# Nuclear transport factor 2 family protein and a nanobody: reading the interface swap by swap

The target is a nuclear transport factor 2 family protein from an Acidobacteriota bacterium.

Target sequence: MNEQENTKLVKRVYELFKSGDVEGFLNMFSDDVSWETPKVENTPFNGKISGKENLVNWITAYSEAEEMTVFEQDEFIAQGDKVVMLGHCETRTKVTNKNFATNLVHIIPLKTAKLRDFSNFSTPLPLKKPTLRHKLRKFQ

Starting nanobody, the first template: QVQLVESGGGLVQAGGSLRLSCAASGSFVGFKTRGWYRQAPGKQRELVAAIDALGRTNYADSVKGRFTLSRDNAKNTVYLQMNSLKPEDTAVYYCNVGRRGDYWGQGTQVTVSS

In silico complex, binder last:
Amino acid sequence: MNEQENTKLVKRVYELFKSGDVEGFLNMFSDDVSWETPKVENTPFNGKISGKENLVNWITAYSEAEEMTVFEQDEFIAQGDKVVMLGHCETRTKVTNKNFATNLVHIIPLKTAKLRDFSNFSTPLPLKKPTLRHKLRKFQ
Amino acid sequence: QVQLVESGGGLVQAGGSLRLSCAASGSFVGFKTRGWYRQAPGKQRELVAAIDALGRTNYADSVKGRFTLSRDNAKNTVYLQMNSLKPEDTAVYYCNVGRRGDYWGQGTQVTVSS
């Protein structure tokens, strides 16, 4: 498969996910899909997930605990049978009402026009810096 | 952010039927649990029916066999088909997306006359 076609398939996955088309989203994956995410402290959302039903259960649990207010795919890099998505999100944890932002890296191998594996990597971002007025006294 | 538009309430005779609709907009709605709660005067708000992302449904015992919750994911809409209505079904019905502390509709009045 060429890299441009792979990129189009991956972009469709994000469109289906964001629209909530659960059936369309799941049809983009192989039955033995493996989904890997970083650990998120004080949540059950960590580790590796196998299979479509477990993937949806995880996404549902995540969406019940977190309110994702920003989810943007900023860049796609395709090479061979892999697509790498560079993006970012902002979320609010519902229990604590705290916000955070993170950069995202998704590594998505494709096999026979389907996604087989999905790896999520994230790095926290500050949502907003305090102003210098809050940090500084008159002479610093 | 999730916005909710409810419709379908009204006045009906006992034994009749009504169909409630809740259209939602916003990211990830189809992956959230969606459903209906109701509140009769002087009572606490209670769950009526809920449907999860896999289409699995949960019903209050008082409505099992009479009410059916369904969804149309292309429209981000859930429907509550209410059959064999009884006067005790009279309440304000609220659409809910997500869990406690999440998005609620304004409520739609359902009144079942004897």
């Amino acid at each position: 498969m060429n890299e441009q076609e792979n990129t189009k398939l991956v972009k469709r996955v994000y469109e289906l996910f964001k629209s909530g088309d659960v059936e369309g989203f799941l049809n983009m994956f192989s039955d033995d899909v493996s989904w890997e995410t970083p650990k998120v402290e004080n949540t059950p959302f960590n580790g590796k997930i196998s299979g479509k039903e477990n993937l949806v259960n995880w996404i549902t649990a995540y969406s019940e605990a977190e309110e994702m207010t920003v989810f943007e795919q900023d860049e796609f890099i395709a090479q061979g049978d892999k697509v790498v998505m560079l993006g970012h999100c902002e979320t609010r944890t519902k229990v604590t009402n705290k916000n955070f932002a993170t950069n995202l890296v998704h590594i998505i191998p494709l096999k026979t026009a389907k996604l087989r594996d999905f790896s999520n990597f994230s790095t926290p971002l500050p949502l907003k810096k305090p102003t210098l007025r809050h940090k500084l006294r008159k002479f610093q | 952010q999730v916005q909710l538009v409810e419709s379908g309430g009204g006045l009906v005779q006992a034994g009749g039927s009504l169909r409630l609709s809740c259209a939602a907009s916003g990211s990830f709605v189809g992956f959230k649990t969606r459903g209906w709660y109701r509140q009769a005067p002087g009572k606490q708000r209670e769950l009526v029916a809920a449907i999860d992302a896999l289409g699995r449904t949960n019903y209050a015992d008082s409505v099992k066999g009479r009410f059916t919750l369904s969804r149309d994911n292309a429209k981000n809409t859930v429907y509550l088909q209410m059959n064999s209505l009884k006067p005790e079904d009279t309440a304000v019905y609220y659409c809910n997306v997500g869990r406690r502390g999440d998005y609620w509709g304004q409520g739609t009045q359902v009144t079942v006359s004897s």

The structures and the changes in binding described here are computed: a structure prediction model judged each interface, and nothing was measured in a laboratory.

## L54, K32 and the end of CDR3

Counting residues sequentially along the chain shown, the binder's L54 lies in CDR2 and packs against the target's helix residues E53 and V56. Its D102, in CDR3, forms a salt bridge with the target's K94. What happens in a mutant that joins L54F + D102T?

The swaps are predicted to impair binding, so the starting design remains the template. The model gives no dependable placement for F54 or T102, so their new contacts can't be read. Threonine has no charge to offer K94, which may be part of the cost, but the pair doesn't show which swap matters more.

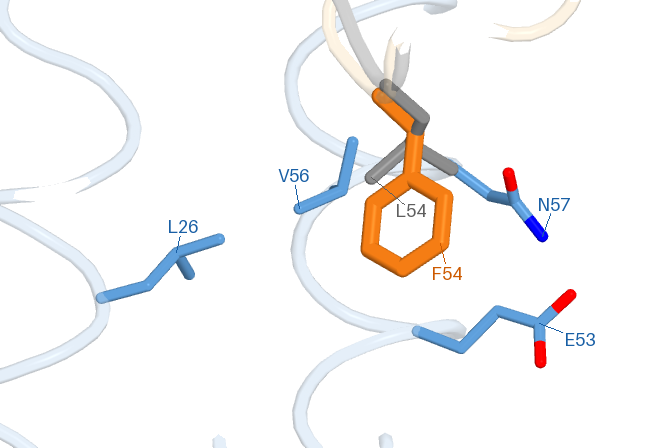
L54F in close-up, with the old side chain in gray, the new one in orange and the target's L26, E53, V56 and N57 in blue. The close-ups each come from a single predicted structure, whose polar contacts are dashed; the discussion ignores those that don't recur across predictions.

The binder's K32, in CDR1, has a salt bridge with the target's E67 and a side-chain hydrogen bond to the backbone of S63, but it also sits near the like-charged K94. In CDR3, Y103 packs against E67 and hydrogen-bonds to it. How does the mutant K32E + Y103K compare?

Predicted affinity is about the same, and the template stays as it is. E32 now packs against S63 and pairs with K94, while K103 comes close to the target's R92, another positive charge. F28 also loses its packing on F71. One plausible reading is that the salt bridge gained with K94 offsets the one lost with E67.

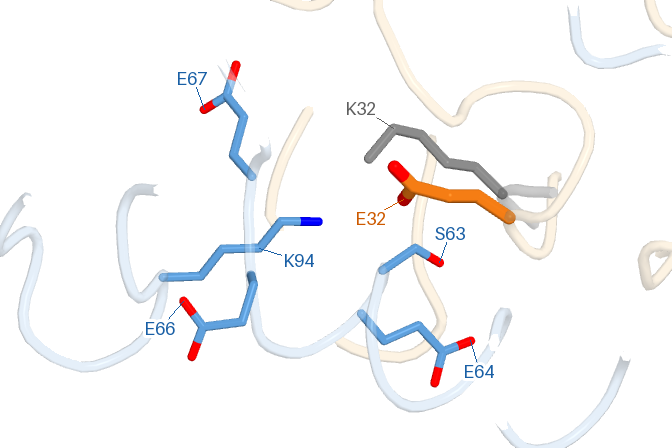
K32E in close-up, with the target's S63, E64, E66, E67 and K94.

## Position 31 and the surface around F17

F31, in the binder's CDR1, packs against the target's F17, G20, V22, F25 and I59, and its backbone hydrogen-bonds to T60. Next to it, G30 only grazes G20 and V22. What if both change, as G30I + F31L?

The modelled interface deteriorates badly, and the template is kept. Neither new side chain has a reliable modelled position. Leucine is hydrophobic but lacks the aromatic ring of phenylalanine, which may matter here; the added bulk at position 30 could equally be to blame.

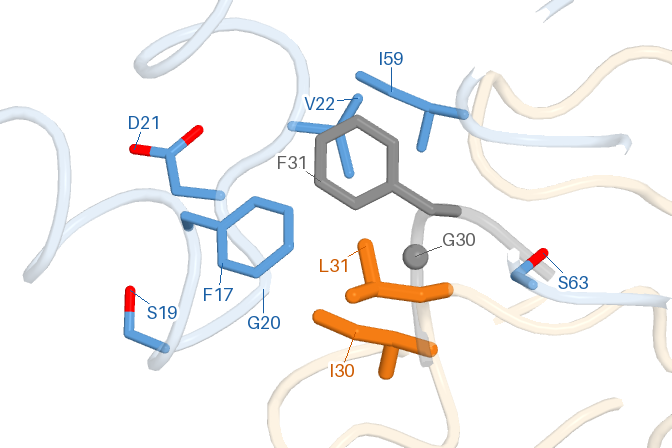
G30I and F31L in close-up, with the target's F17, S19, G20, D21, V22, I59 and S63.

Now leave G30 alone and keep an aromatic residue at 31, but a larger one: F31W. Does the same surface accept it?

This swap is predicted to improve binding, and F31W is carried forward into the template. W31 still packs against F17, V22, F25 and I59, adds V56, and makes a side-chain hydrogen bond to the backbone of F17. The backbone bond to T60 remains. The packing on G20 is gone, as is a salt bridge between the binder's R99 and the target's E64. The larger aromatic surface probably suits this hydrophobic patch.

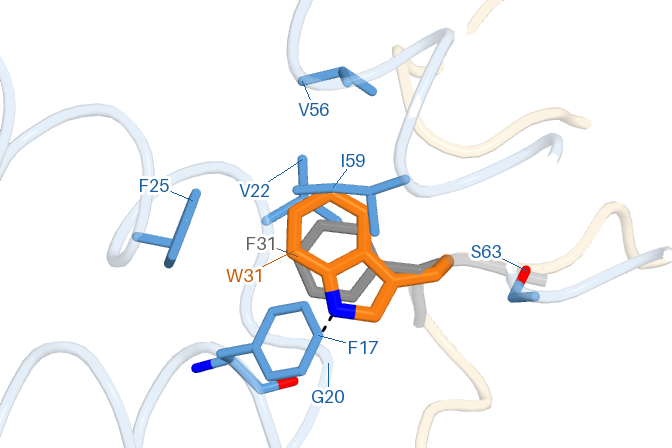
F31W in close-up, with the target's F17, G20, V22, F25, V56, I59 and S63.

## The charged residues around K94

In the template's CDR3, R100 makes only slight contact with the target's E64 and V95, and Y103 hydrogen-bonds to E67. What does the mutant R100V + Y103E do?

It is predicted to strengthen binding, and both swaps join the template. E103 forms a salt bridge with K94, while V100 still touches its surroundings only lightly. Elsewhere, the backbone of Q1 gains a hydrogen bond to E67, and K32 packs on S63 and E64 but gives up its bond to the backbone of S63. R99 loses its backbone hydrogen bond to E64 and its packing there. An acid facing K94 is a likely benefit, though the two swaps were never separated.

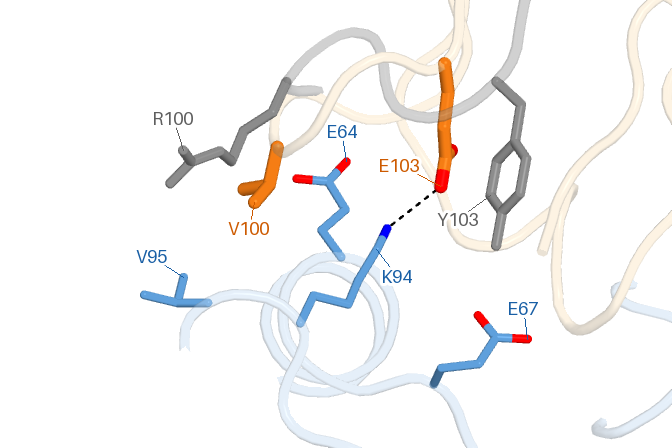
R100V and Y103E in close-up, with the target's E64, E67, K94 and V95.

K32 now packs against the target's S63 and E64, still with the like charge of K94 nearby. Would removing the binder's charge, with K32N, help?

Predicted affinity is lower, and K32 stays in the template. N32 hydrogen-bonds to S63, through both its side chain and its backbone, but the packing on E64 is no longer there. Asparagine is shorter than lysine and uncharged, so it probably has less to offer the acidic E64.

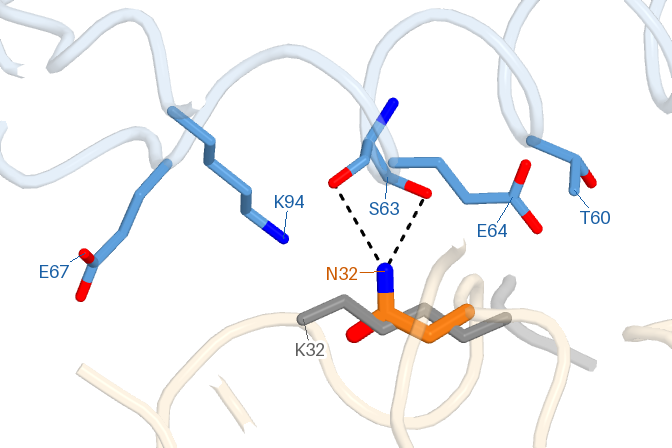
K32N in close-up, with the target's T60, S63, E64, E67 and K94.

## CDR2 and its neighbour, W31

L54 still packs against the target's E53 and V56. How much does the exact shape of this side chain matter, if L54I is the only swap?

Very little, according to the model: binding is predicted to be essentially unchanged, and the template keeps L54. I54 holds on to V56 but not E53, and Q1 loses its backbone bond to E67. Isoleucine is as hydrophobic as leucine and similar in size, which probably explains why it is tolerated.

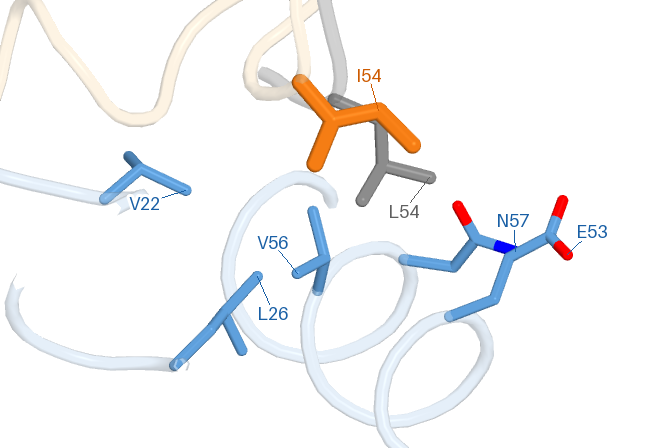
L54I in close-up, with the target's V22, L26, E53, V56 and N57.

W31 packs against F17, V22, F25, V56 and I59, with hydrogen bonds to the backbone of F17 and, from its own backbone, to T60. Can a long, charged side chain do the same work, as in W31K?

The swap is predicted to weaken binding greatly, and W31 stays. The model can't place K31 with confidence. With no other change in this mutant, the loss belongs to the swap itself: a positive charge is probably a poor replacement for an aromatic ring among hydrophobic residues.

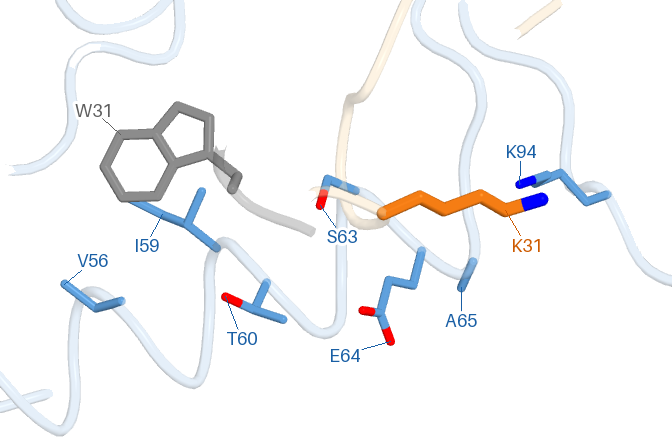
W31K in close-up, with the mutant laid onto the earlier design's pose and the target's V56, I59, T60, S63, E64, A65 and K94.

Back in CDR2, A53 lightly touches the target's V22, V56 and T60, beside L54 on E53 and V56. What if both side chains grow, as A53L + L54F?

The modelled interface is much worse, and neither swap is kept. No trustworthy contacts can be given for L53 or F54. Both are larger than the residues they replace, so crowding is a reasonable guess, but the mutant can't say at which position.

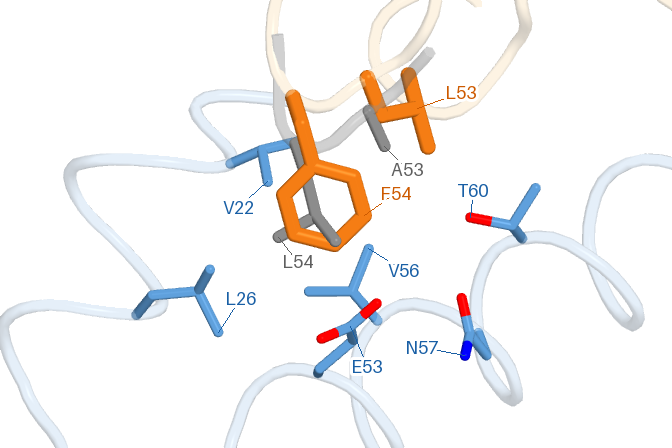
A53L and L54F in close-up, with the target's V22, L26, E53, V56, N57 and T60.

Could small polar residues serve where G30 grazes G20 and V22 and W31 covers the hydrophobic patch? The mutant is G30N + W31S.

Predicted affinity falls sharply, and the template is unchanged. N30 and S31 both lack a confident position. Serine is too small and polar to replace the broad hydrophobic surface of tryptophan, a likely cause, although G30N may contribute.

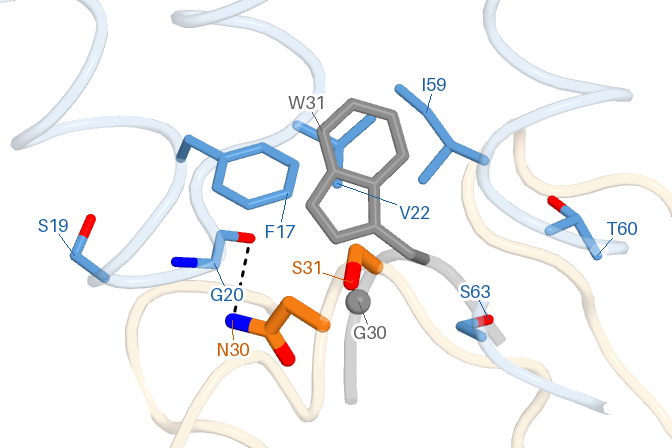
G30N and W31S in close-up, with the target's F17, S19, G20, V22, I59, T60 and S63.

## The start of CDR3 and the start of CDR1

G98, early in the binder's CDR3, just brushes the target's E64. Acids have a partner nearby in K94, so what does G98D bring?

It is predicted to impair binding, and G98 remains. D98 does form a salt bridge with K94, but E103 loses its own, and K32 no longer packs on E64. The new charge pair seems to replace an old one rather than add to it.

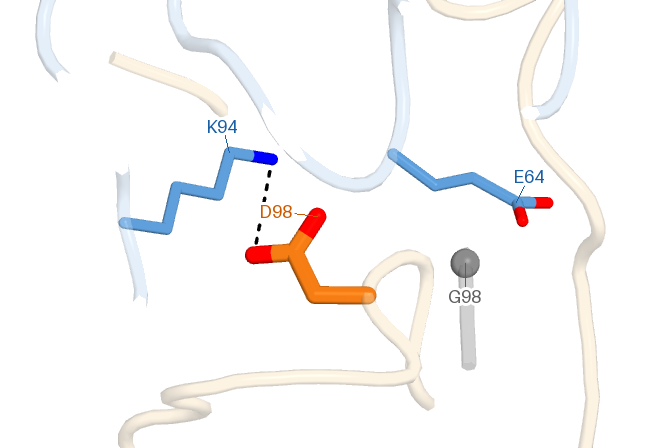
G98D in close-up, with the target's E64 and K94.

At the start of CDR1, F28 packs against the target's F17, K18 and M68, while its neighbour V29 has no steady contact. What follows from F28L + V29I?

The modelled interface improves, and both swaps enter the template. L28 packs on F17, S63 and M68, I29 still has no steady contact, and the side chain of S27 gains a hydrogen bond to the backbone of M68. Leucine keeps this spot hydrophobic with a smaller side chain, which may suit it, but the gain belongs to the pair.

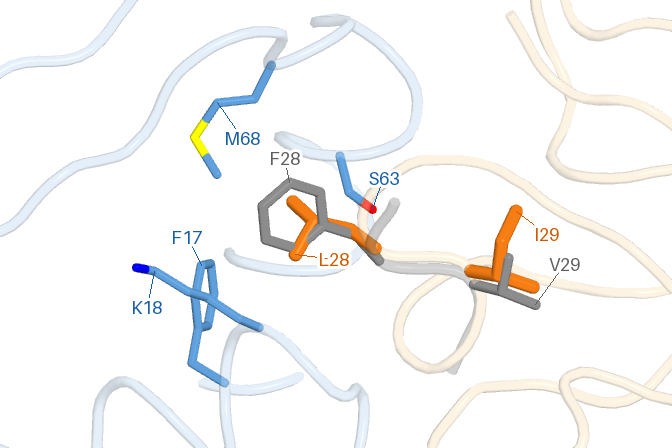
F28L and V29I in close-up, with the target's F17, K18, S63 and M68.

W31 still covers F17, V22, F25, V56 and I59, and R99 in CDR3 only grazes E64. How does the mutant W31R + R99Y fare?

Binding is predicted to be far weaker, so the template keeps both residues. The model commits to no position for R31 or Y99. Arginine, like lysine, brings a charge to a hydrophobic patch, the more likely problem, though R99Y came with it.

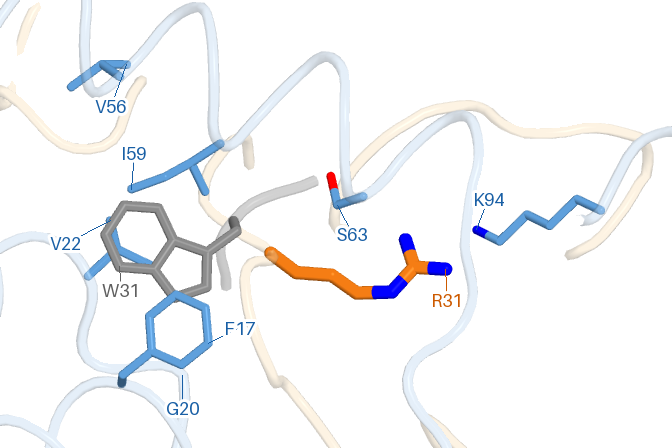
W31R in close-up, with the target's F17, G20, V22, V56, I59, S63 and K94.

L28 packs against F17, S63 and M68, and G98 barely reaches E64. What if both become lysine, as L28K + G98K?

Predicted affinity is much lower, and neither lysine is carried forward. K28 packs on F17 and K18 and K98 only brushes E64, while R99 gains packing there. The hydrogen bonds of Q1 to E67 and of S27 to M68 disappear, along with the packing of K32 on E64. Setting K28 beside the target's K18 brings like charges together, a probable part of the cost.

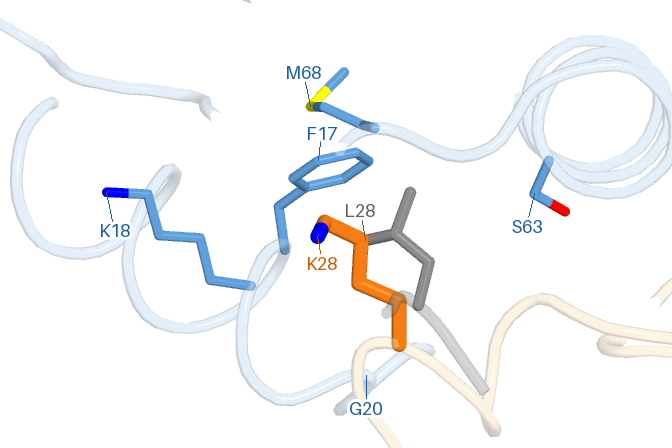
L28K in close-up, with the target's F17, K18, G20, S63 and M68.

## CDR2 again, with S27, G98 and W31

L54 packs on E53 and V56, and E53 is acidic. Does a positive charge do better there, in the mutant L54R + G98A?

No: the modelled interface deteriorates severely, and the template stands. Neither R54 nor A98 has a dependable placement. Arginine might have paired with E53, but its charge is probably unwelcome beside the hydrophobic V56; the share due to G98A is unknown.

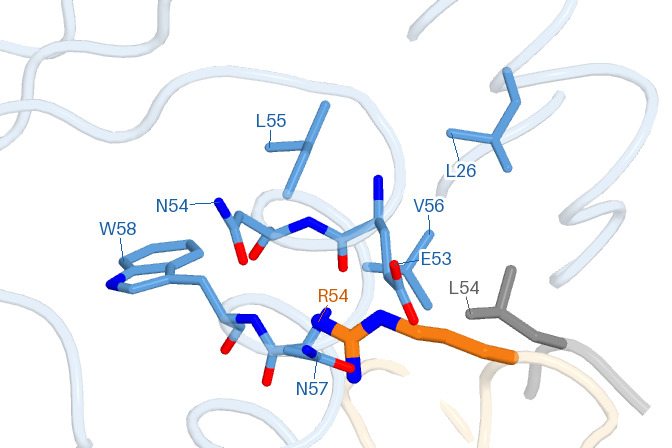
L54R in close-up, with the mutant laid onto the earlier design's pose and the target's L26, E53, N54, L55, V56, N57 and W58.

The side chain of S27 hydrogen-bonds to the backbone of the target's M68. Asparagine can hydrogen-bond too, so what does S27N change?

It is predicted to weaken binding by a wide margin, and S27 stays. N27 keeps the bond to M68 and adds one to E67. Yet L28 loses its packing on F17, S63 and M68, while I29 takes up F17, K18 and M68. The larger asparagine may disturb its neighbours, but these contacts don't explain so large a drop.

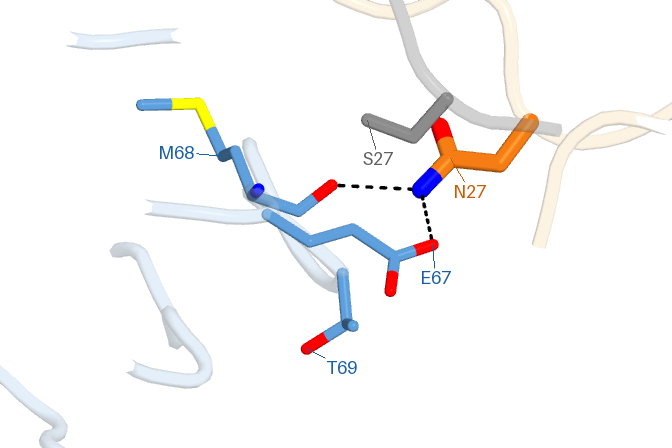
S27N in close-up, with the target's E67, M68 and T69.

R56, in CDR2, forms a salt bridge with E53, while G98 makes its usual light contact with E64. Is the positive charge at 56 enough, in the mutant R56K + G98R?

Predicted affinity is far lower, and R56 and G98 are retained. The whole binder adopts a different pose, in which neither K56 nor R98 has a steady target contact. Lysine keeps the charge, so charge alone doesn't explain the result, and the two swaps can't be told apart.

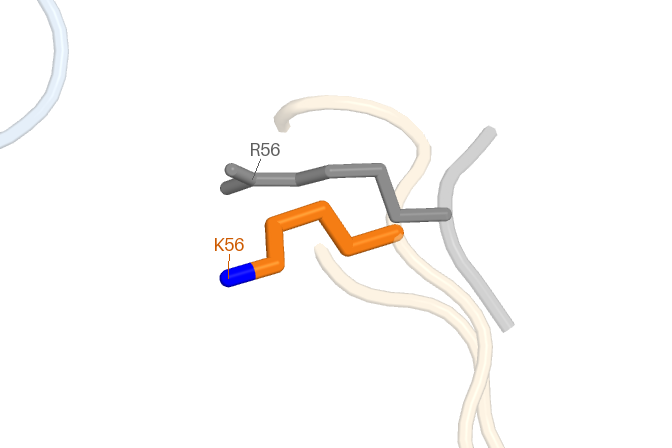
R56K in close-up, with the old binder laid onto the new pose and no target residue near enough to be drawn.

W31 packs on its five hydrophobic neighbours, and A53 lightly touches V22, V56 and T60. Can two branched hydrophobic residues, W31V + A53I, hold the same ground?

They are predicted to impair binding severely, and the template doesn't change. The model is unsure where V31 and I53 go. Valine is hydrophobic but much smaller than tryptophan and not aromatic, a likely weakness, with A53I as a possible second one.

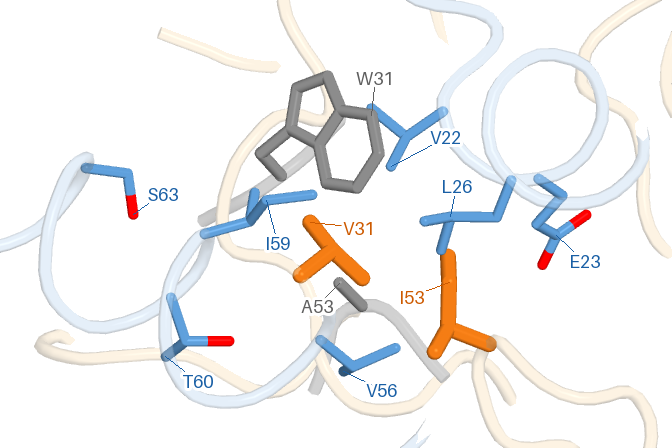
W31V and A53I in close-up, with the target's V22, E23, L26, V56, I59, T60 and S63.

The best design overall is therefore the template with F28L, V29I, F31W, R100V and Y103E, and its binding is predicted to be far stronger than that of the starting nanobody.

Final nanobody: QVQLVESGGGLVQAGGSLRLSCAASGSLIGWKTRGWYRQAPGKQRELVAAIDALGRTNYADSVKGRFTLSRDNAKNTVYLQMNSLKPEDTAVYYCNVGRVGDEWGQGTQVTVSS

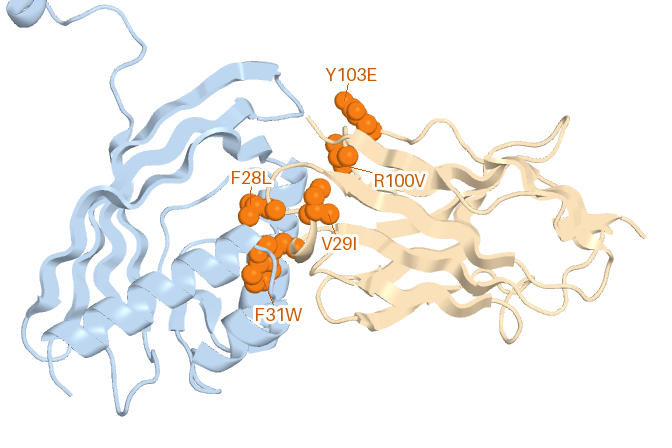
The whole final complex, with the target in pale blue, the binder in pale orange and the side chains that differ from the start as orange spheres.

## What this target wants from a binder

The predictions favor a large aromatic residue at position 31, facing F17, V22, F25, V56 and I59. Tryptophan is preferred to phenylalanine, and lysine alone is very costly. Leucine, serine, arginine and valine also do badly, though each came with a second swap.

At position 28 a hydrophobic residue is favored: leucine, together with I29, improves on phenylalanine, while lysine fails alongside G98K. S27 is best left as serine.

At position 54, leucine and isoleucine serve equally well against V56. Phenylalanine and arginine appear only in losing pairs, as do larger residues at A53 and G30, so avoiding them is sensible but less certain.

For charge, the predictions favor keeping R56 opposite E53 and acids near K94, with D102 and E103 as the examples, though Y103E was tested only with R100V. K32 outperforms asparagine beside S63 and E64; glutamate there, paired with Y103K, makes no difference. G98 is best kept as glycine: aspartate alone weakens the predicted interface, even with a new salt bridge. A new contact helps only if the rest of the interface holds.